Side-chain swaps in an antibody Fv against a helix-turn-helix protein

The target is a helix-turn-helix protein from Amycolatopsis thermoflava: MTESRRSASPATCAELARRIRNGRKDLGLTAEQLAHRADVTVRYVQAMEAQDIKNPGLQNLLQLAAALQLNSGDFLRDLPPAELG

The starting Fv, numbered sequentially along each chain, is the first baseline: VH: QVHLVQSGSELKKPGASVKVSCKASGYAFNVHVYKWVRQAPGQGLEWMGWILRGSGESAYAQGFTGRFVFSLDTSVDTAFLEISSLKTEDTGIYYCATPVDDEDEDPDDFDNFRDVWGRGTLVTVSS VL: QSVLTQPPSASGTPGQSVNISCSGSSSNFARILIYWYQQLPGTAPKLLIYRNNNRASGVPDRFSGSKSDTSASLAISGLRSEDEADYYCATRDRVLNIYLFGGGTKLTVL

The two are predicted to dock like this:
């Protein structure tokens, strides 16, 4: 098995989507504006909010947190843990 | 494919104005930001700033906050750079550019991308 | 203005390798992302490398980027005459959310 075949749990994808959407709306940003500030594509922001990104990369998450003006630790805190099962 | 088509060369006198256009074609709805770059003769590249297609939000680099104005006409998928009160030091090639992402089979990370540039518009300002 | 410093020129012979350096202040440099652009004579620039070491789509693998806390490097292996161009490193200005270019390096292939 490879790292590229793993998926975050549906609960993790939903919580990330919620944090991104709420953070973006708290700042009054469109998806276009967030993407530009985070130096990612609009398609990526839309896919994260739609829960279509099943294993988001750490660098993209850090750039999104910075663009949302969030501490990266706070952005990731209490995400549902991986199931070890 | 996205293409950026820029308007043709301009010859102007000091004190005049110029408006350079940058028309998106192909998948124009995928163009979300127009970035502007200047290159004076024999010199390096300078980022001038950008304008976002959807919101109209823009930002200008230091040195470009006065006589330089970015604008849009989204009905024809075109961005504009207007330079007023032209000076001879405004002579140069003006490029527009936009990032695009590549289509790929892995949706987990859409940051595998490239950019598209217009061919540039030469603006010559001389008395 | 830009805090990115590049050598004004570099040279190599066909088939060899060359590295083009890019440096800035050590405290800021460790946290920035470096992009590399190629500008062939008489043409628009083209993105080669984004986010330190990722090749843009369509860029041959003989172009590669690397970065440390104090410097970045563009490596070009198997030099060809068509690689003769100006090369710019760039980073993103955190205040303005725009890129800033280094001064550029003219590569001559002899």
């Amino acid at each position: 098995m490879t790292e590229s075949r793993r998926s975050a749990s549906p609960a993790t994808c939903a919580e990330l989507a919620r944090r991104i959407r709420n953070g973006r709306k708290d700042l009054g940003l469109t998806a276009e504006q967030l993407a530009h500030r985070a130096d990612v594509t609009v398609r990526y922001v839309q896919a994260m909010e739609a829960q279509d990104i099943k294993n988001p990369g750490l660098q993209n998450l850090l750039q999104l947190a910075a663009a949302l003006q969030l501490n990266s630790g706070d952005f990731l805190r209490d995400l549902p843990p991986a199931e070890l099962g | 494919q996205v293409h950026l088509v820029q308007s043709g060369s301009e010859l102007k006198k000091p004190g005049a104005s110029v408006k350079v256009s940058c028309k998106a074609s192909g998948y124009a709805f995928n163009v979300h930001v127009y970035k502007w770059v200047r290159q004076a003769p024999g010199q390096g590249l300078e980022w001038m700033g950008w304008i976002l297609r959807g919101s109209g939000e823009s930002a200008y680099a230091q040195g470009f906050t006065g006589r330089f104005v970015f604008s849009l006409d989204t009905s024809v998928d075109t961005a504009f750079l207007e330079i007023s009160s032209l000076k001879t030091e405004d002579t140069g090639i003006y490029y527009c550019a936009t990032p695009v992402d590549d289509e790929d089979e892995d949706p987990d990370d859409f940051d595998n991308f490239r950019d598209v540039w217009g061919r540039g518009t030469l603006v010559t300002v001389s008395s | 203005q830009s805090v990115l410093t590049q050598p004004p020129s570099a040279s190599g012979t066909p088939g060899q390798s060359v590295n083009i350096s890019c440096s800035g202040s050590s405290s800021n440099f460790a946290r920035i992302l470096i992009y590399w652009y190629q500008q062939l004579p008489g043409t628009a620039p083209k993105l080669l490398i984004y986010r330190n070491n990722n090749r843009a789509s369509g860029v041959p693998d003989r172009f590669s980027g690397s970065k440390s806390d104090t410097s970045a490097s563009l490596a070009i292996s198997g030099l060809r005459s068509e690689d003769e161009a100006d090369y710019y490193c760039a980073t993103r200005d955190r205040v303005l959310n725009i890129y800033l270019f280094g001064g550029g390096t003219k590569l001559t292939v002899l």

Every structure and every effect on binding described here is predicted by computation, not measured.

Trial 1. Heavy-chain p.Asp101Glu and p.Phe110Ile replace an aspartate that touches target Thr41 and salt-bridges Arg43, and a ring lying against target Arg43, Tyr44, Ala47 and Ile53. Given these swaps, the binder is predicted to bind much as before. Glu101 trades the salt bridge for a hydrogen bond to target Thr41, while Ile110 reaches only target Arg43 and Tyr44, suggesting that the ring's wider coverage is dispensable.

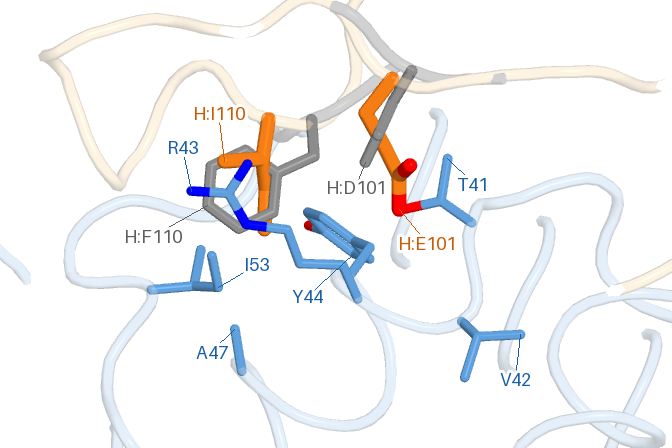
Heavy-chain p.Phe110Ile and p.Asp101Glu are shown with old side chains gray, new ones orange, and target residues, including Thr41, Arg43 and Tyr44, blue. Dashes in these pictures mark polar contacts in a single prediction; the text counts only contacts that most of the models share.

Trial 2. Heavy-chain p.Leu52Ala shortens a leucine resting on target Glu32, Gln33 and His36, while heavy-chain p.Phe110Leu replaces the ring beside target Arg43 and Tyr44. The pair makes for a far worse predicted binder. No reliable pose emerges, but since position 110 has already tolerated an aliphatic residue, lost packing at Leu52 is the likelier cause.

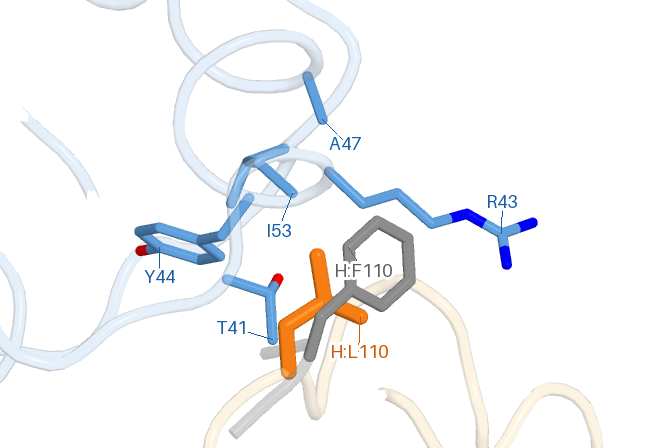
Heavy-chain p.Phe110Leu is shown with target Arg43, Tyr44, Ala47 and Ile53.

Trial 3. Heavy-chain p.Asp108Ser alters a residue hydrogen-bonded to the backbone of target Asn55, and light-chain p.Asn97Gly one whose own backbone bonds to target His36. With both, the computed affinity stays about where it was. Ser108 settles against target Tyr44 and Ile53, and Gly97 only grazes target His36, so neither original bond appears essential.

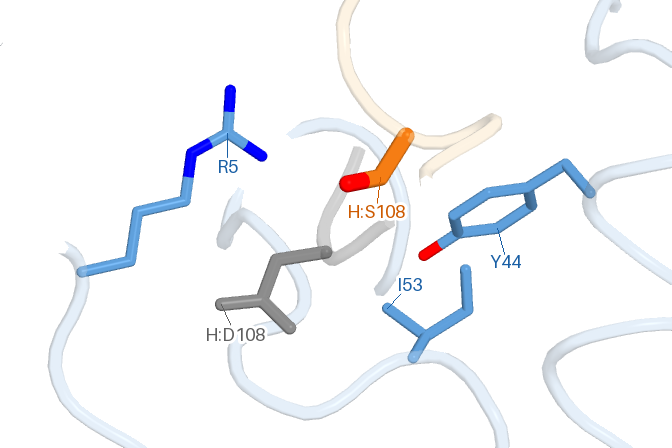
Heavy-chain p.Asp108Ser is shown near target Arg5, Tyr44 and Ile53, with the old binder overlaid on the new pose.

Trial 4. Heavy-chain p.Gly54Asp adds a side chain where the backbone bonds to target Glu32, and heavy-chain p.Phe110Trp enlarges the ring against target Arg43, Tyr44, Ala47 and Ile53. As modelled, the binder may well bind more avidly, and it becomes the baseline. Asp54 keeps the bond and leans on target Glu32 despite their like charges, while Trp110 covers target Arg43 and Ala47. Heavy-chain His32 and the Arg53 backbone also gain hydrogen bonds to target Glu32. This fuller network may outweigh the repulsion, although neither swap can be credited alone.

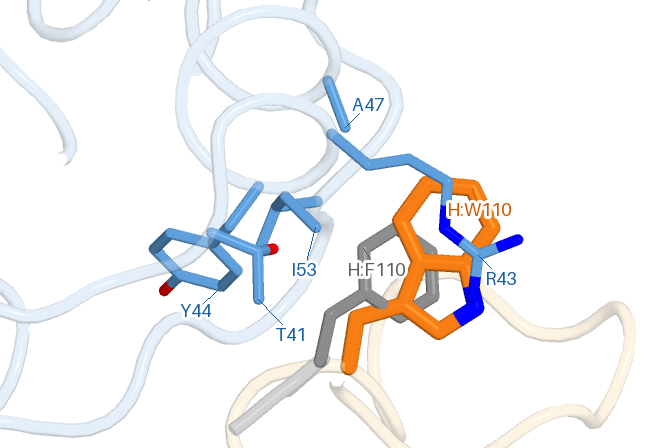
Heavy-chain p.Phe110Trp is shown with target Arg43, Tyr44, Ala47 and Ile53.

Trial 5. Heavy-chain p.His32Tyr replaces a histidine that bonds to target Glu32 and touches Val42. Heavy-chain p.Asp108Arg reverses the charge of a residue now lying against target Ile53 and Lys54 and bonded to the backbone of Lys54 and Asn55. Given these swaps, the binder is expected to bind worse. Tyr32 retains only target Val42, and Arg108 merely brushes target Ile53 and Asn55. Hydrogen bonds lost at either site could explain the decline.

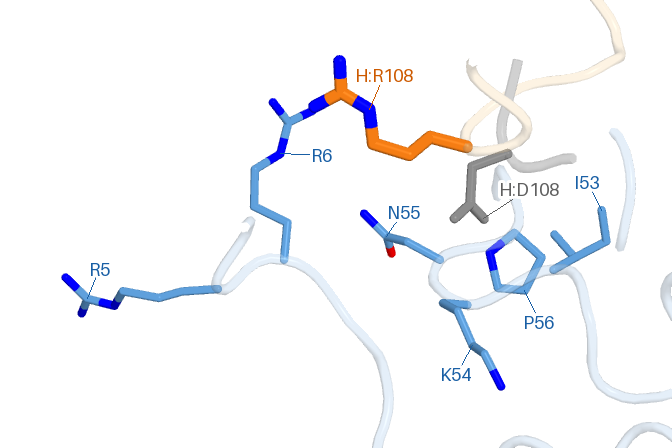
Heavy-chain p.Asp108Arg is shown with target Arg5, Ile53, Lys54 and Asn55.

Trial 6. Heavy-chain p.Asp108Ser shortens the same aspartate on the target's Ile53 to Asn55 loop, and heavy-chain p.Trp110Tyr changes the ring over target Arg43 and Ala47. Together they make for an essentially unchanged binder in the prediction. Ser108 nearly leaves the loop, but Tyr110 contacts target Arg43 and Tyr44. Both Tyr110 and the heavy-chain Glu103 backbone hydrogen-bond to that arginine, perhaps in compensation.

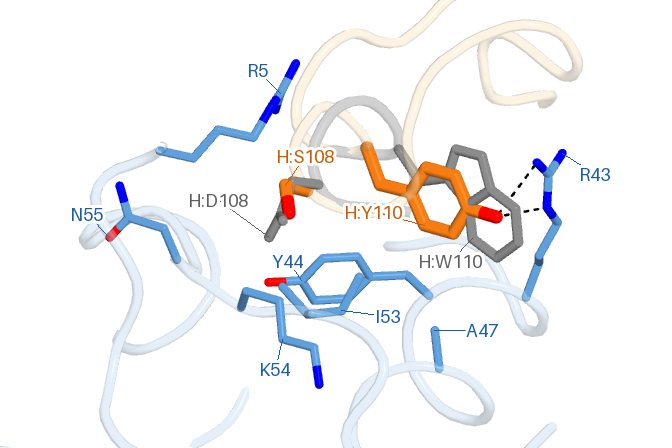
Heavy-chain p.Trp110Tyr and p.Asp108Ser are shown with target Arg43, Tyr44, Ile53 and Asn55.

Trial 7. Heavy-chain p.Glu57Gly removes a carboxylate that hydrogen-bonds to target Gln33 and salt-bridges Arg37, while light-chain p.Leu33Asn alters a residue in faint contact with target Gln59 and Gln63. With these swaps, predicted affinity falls sharply. The binder cannot be placed with confidence, but the glutamate has much more to lose and is the likelier cause.

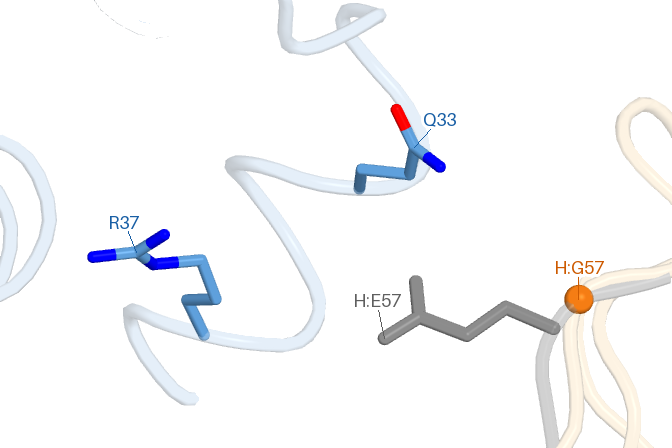
Heavy-chain p.Glu57Gly is shown with target Gln33 and Arg37.

Trial 8. Heavy-chain p.Glu57Asn offers target Gln33 and Arg37 a shorter, neutral amide, and light-chain p.Tyr99Lys replaces a ring against target His36. By the prediction, the binder may well bind far less avidly. Asn57 only skims target Gln33, Lys99 finds no lasting partner, and a new salt bridge from heavy-chain Glu103 to target Arg43 does not make up the loss. Both swaps at position 57 point to a need for an acid facing target Arg37, though neither is tested alone.

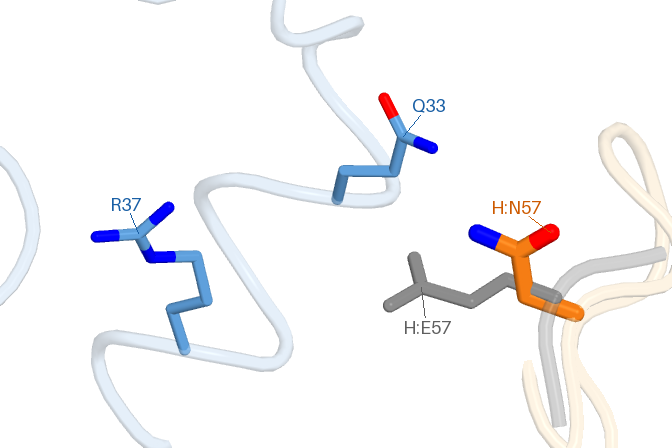
Heavy-chain p.Glu57Asn is shown with target Gln33 and Arg37.

Trial 9. Heavy-chain p.Asp108Ser again removes the carboxylate bonded to the target loop, now with heavy-chain p.Trp110Gly, which deletes the ring over target Arg43 and Ala47. Given both, the binder is predicted to bind about as well as the baseline. Ser108 just reaches target Tyr44, and Gly110 target Asn60, while heavy-chain Pro107 comes to rest on target Arg43. The binder's loop can apparently rearrange to cover for the missing ring.

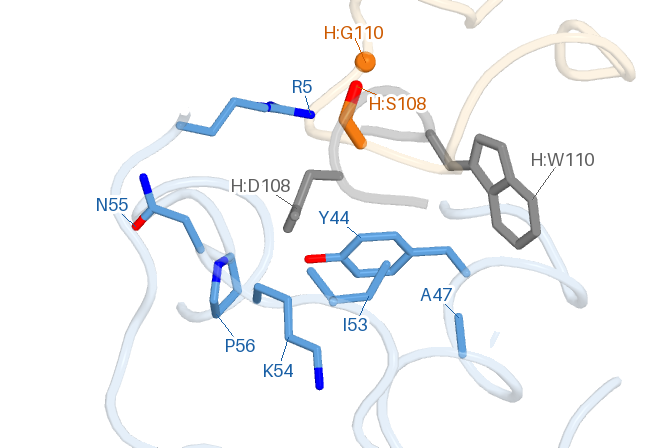
Heavy-chain p.Asp108Ser and p.Trp110Gly are shown with target Tyr44, Ala47, Ile53 and Asn55.

Trial 10. Heavy-chain p.Asp102Pro alters a residue whose backbone bonds to target Arg43, and light-chain p.Tyr35Val one that lightly touches target Asp39. The combination makes for a much worse predicted binder, with no dependable pose. Proline lacks an amide hydrogen and restricts the backbone, so it may distort the loop, but loss of the tyrosine's bulk could also matter.

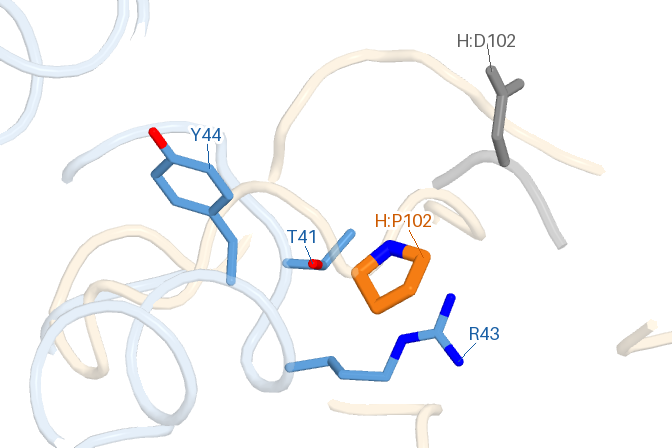
Heavy-chain p.Asp102Pro is shown near target Thr41, Arg43 and Tyr44, with the variant overlaid on the earlier pose.

Trial 11. Heavy-chain p.Asp108Glu lengthens the acid bonded to the backbone of target Lys54 and Asn55, and light-chain p.Asn97Leu replaces a residue that now has no stable contact. With these swaps, computed affinity rises, and both enter the baseline. Glu108 rests on target Asn55, and Leu97 on target His36 and Arg37. Heavy-chain Asp111 gains a bond to target Asn60, and light-chain Arg92 one to the backbone of target Arg37. Leucine plausibly helps by covering the histidine ring and the arginine's aliphatic stem, though its share is not isolated.

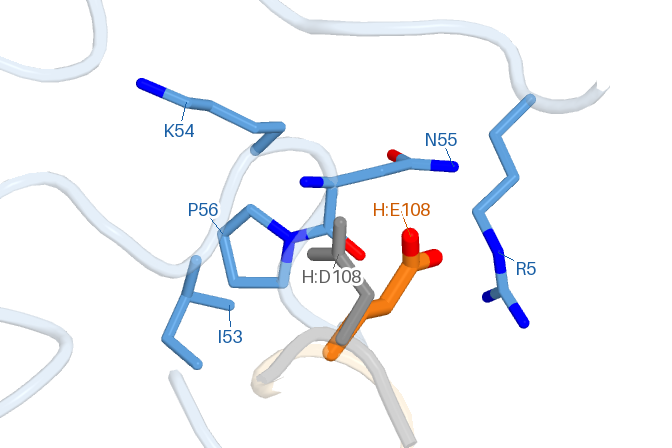
Heavy-chain p.Asp108Glu is shown with target Arg5, Lys54, Asn55 and Pro56.

Trial 12. Heavy-chain p.Ser55Arg enlarges a residue that touches target Gln33 and bonds through its backbone to target Glu32, while heavy-chain p.Glu108Asn neutralizes the acid on target Asn55. The modelled binder may well bind much less avidly. Arg55 bonds instead to target Gln33 and the Gly28 backbone, Asn108 disengages, and heavy-chain Leu52 loses target Glu32. Although heavy-chain Arg53 gains a salt bridge to that glutamate, the close fit around it seems to be worth more.

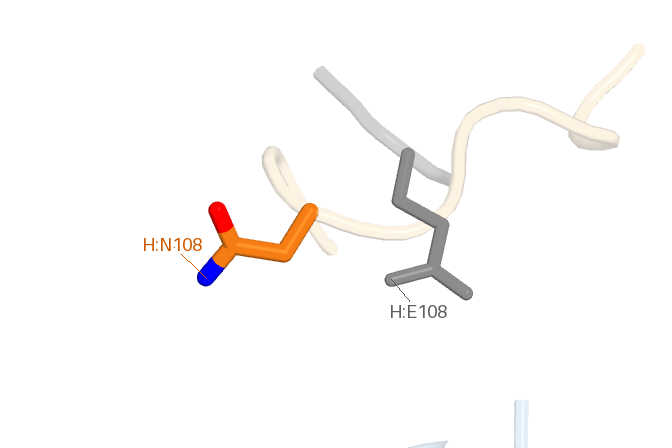
Heavy-chain p.Glu108Asn is shown with the old binder overlaid on the new pose and no target residue near enough to draw.

Trial 13. Light-chain p.Arg92Lys and p.Tyr99Ile alter two partners of target Asp39: an arginine that salt-bridges it and bonds to the backbone of target His36 and Arg37, and a tyrosine that hydrogen-bonds to it. Given these swaps, the binder is expected to bind much the same. Ile99 makes no lasting contact, while Lys92 keeps only the salt bridge, suggesting that positive charge is the main requirement there.

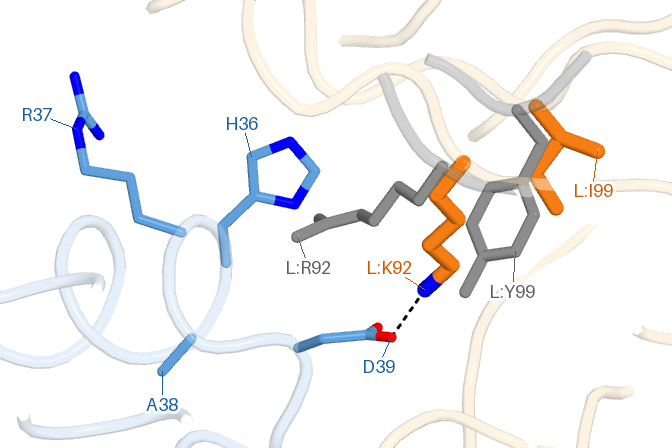
Light-chain p.Arg92Lys and p.Tyr99Ile are shown with target His36, Arg37 and Asp39.

Trial 14. Heavy-chain p.Leu52Gly removes the side chain lying on target Glu32, Gln33 and His36, and heavy-chain p.Val100Ala trims one that scarcely meets target Thr41. These make for a worse predicted binder. The pose shifts, Ala100 has no firm contact, and Gly52 only grazes target Glu32, which loses its bonds to heavy-chain His32 and Arg53. Heavy-chain Trp50 moves against target Glu32 and Gln33, perhaps partly replacing a leucine that seems to hold this region in register.

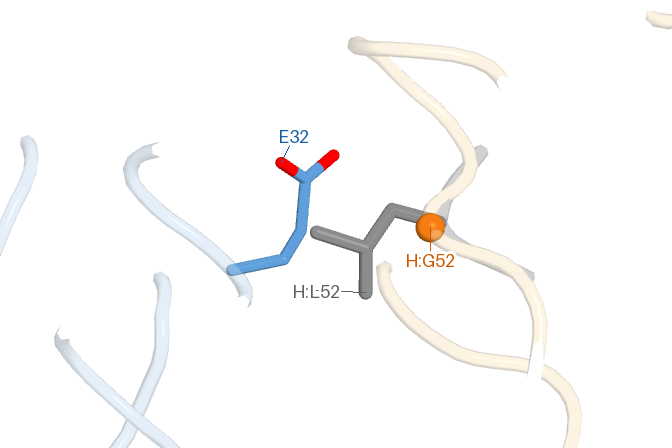
Heavy-chain p.Leu52Gly is shown near target Glu32, with the old binder overlaid on the new pose.

Trial 15. Heavy-chain p.Glu108Asn changes the acid on target Asn55, and light-chain p.Arg92Gly deletes the side chain holding target Asp39 and the backbone of His36 and Arg37. With this pair, predicted affinity falls steeply, and no trustworthy pose remains. Loss of the charge that lysine preserved is a reasonable explanation, although Asn108 now features in two large declines and may contribute.

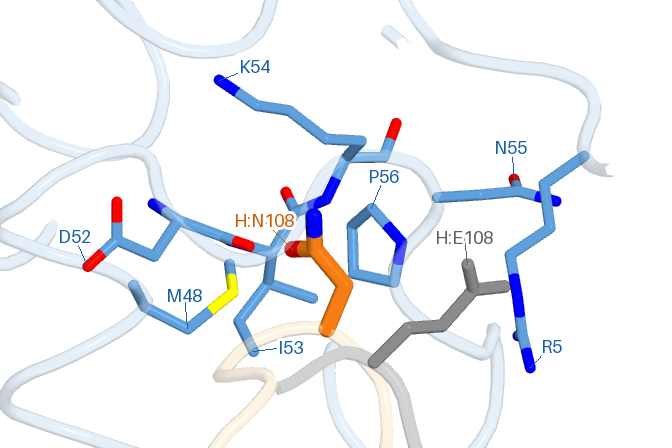
Heavy-chain p.Glu108Asn is shown near target Arg5, Ile53 and Asn55, with the variant overlaid on the earlier pose.

Trial 16. Heavy-chain p.Arg53Asn and p.Ser55Gly alter two residues whose backbones bond to target Glu32, the serine also touching target Gln33. As computed, the binder may well bind far less avidly. Neither new residue holds a contact, and target Glu32 also loses its bonds to heavy-chain His32 and Asp54 and its packing with Leu52. Backbone bonds probably depend here on side chains that maintain the loop's shape.

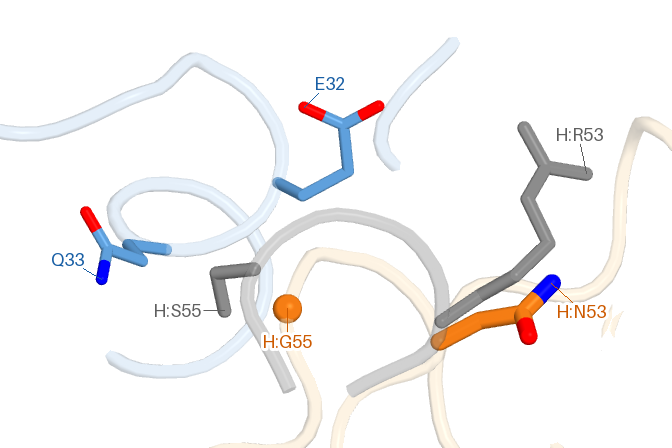
Heavy-chain p.Ser55Gly and p.Arg53Asn are shown with target Glu32 and Gln33.

Trial 17. Heavy-chain p.Glu108Ser and p.Trp110Tyr replace the acid on target Asn55 and the ring on target Arg43 and Ala47. Given both, the binder is predicted to bind roughly as before. Ser108 skims target Ile53 to Asn55, and Tyr110 has no stable partner, again implying that these contacts contribute little.

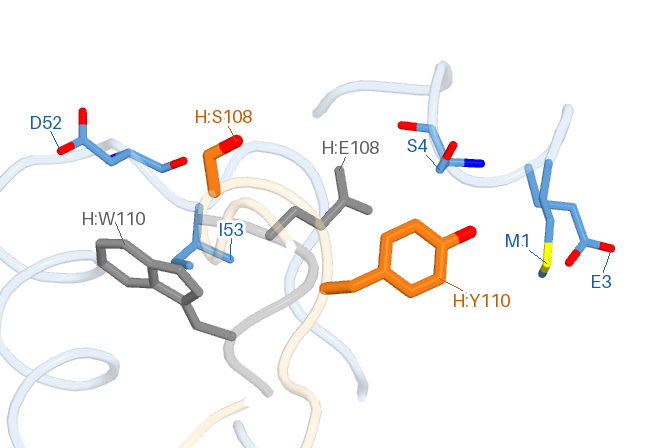
Heavy-chain p.Trp110Tyr and p.Glu108Ser are shown near target Met1, Glu3, Asp52 and Ile53, with the old binder overlaid on the new pose.

Trial 18. Heavy-chain p.Asn112Leu replaces a residue without lasting target contact, and light-chain p.Leu33Asp one that brushes target Gln59 and Gln63. With these swaps, predicted affinity rises, and both are kept. Leu112 lies across target Asp39, Val40 and Thr41, while Asp33 has no steady partner. The pose shifts, bringing heavy-chain Pro107 and Glu108 onto target Tyr44, at the cost of bonds from light-chain Tyr35 and Arg51 to target Asp39 and from heavy-chain Asp111 to target Asn60. Surface buried by the new leucine is a plausible source of the gain, but the two swaps are not separated.

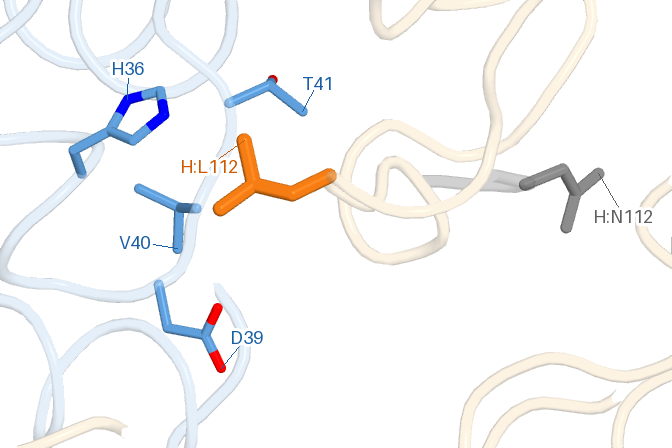
Heavy-chain p.Asn112Leu is shown near target Asp39, Val40 and Thr41, with the old binder overlaid on the new pose.

The best design carries heavy-chain p.Gly54Asp, p.Asp108Glu, p.Phe110Trp and p.Asn112Leu with light-chain p.Leu33Asp and p.Asn97Leu. It has a confidently modelled interface and is predicted to bind far better than the starting Fv.

Its sequence is: VH: QVHLVQSGSELKKPGASVKVSCKASGYAFNVHVYKWVRQAPGQGLEWMGWILRDSGESAYAQGFTGRFVFSLDTSVDTAFLEISSLKTEDTGIYYCATPVDDEDEDPEDWDLFRDVWGRGTLVTVSS VL: QSVLTQPPSASGTPGQSVNISCSGSSSNFARIDIYWYQQLPGTAPKLLIYRNNNRASGVPDRFSGSKSDTSASLAISGLRSEDEADYYCATRDRVLLIYLFGGGTKLTVL

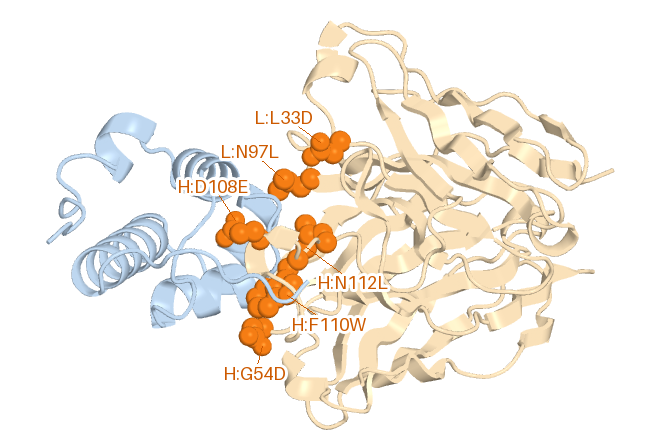
The final complex is shown with the target pale blue, the binder pale orange, and side chains that differ from the start as orange spheres.

The predictions chiefly favor a close fit to the target helix from Glu32 to Arg37. On the heavy chain, this means hydrophobic Leu52 against the helix, His32 and the backbone of residues 53 to 55 bonded to target Glu32, and acidic Glu57 facing target Arg37. Light-chain position 92 favors a positive charge, arginine or lysine, opposite target Asp39. Gains accompany Asp54 in the heavy chain and leucines at previously idle sites, light-chain 97 and heavy-chain 112, always alongside a second swap. Heavy-chain 110 is permissive, and heavy-chain 108 accepts either acid or serine.

With the same caution about paired swaps, the predictions disfavor shrinking heavy-chain Leu52, removing the charge of heavy-chain Glu57 or light-chain Arg92, and disturbing heavy-chain Arg53 and Ser55. In the heavy chain, tyrosine at 32, proline at 102, and arginine or asparagine at 108 appear only in designs predicted to bind more weakly.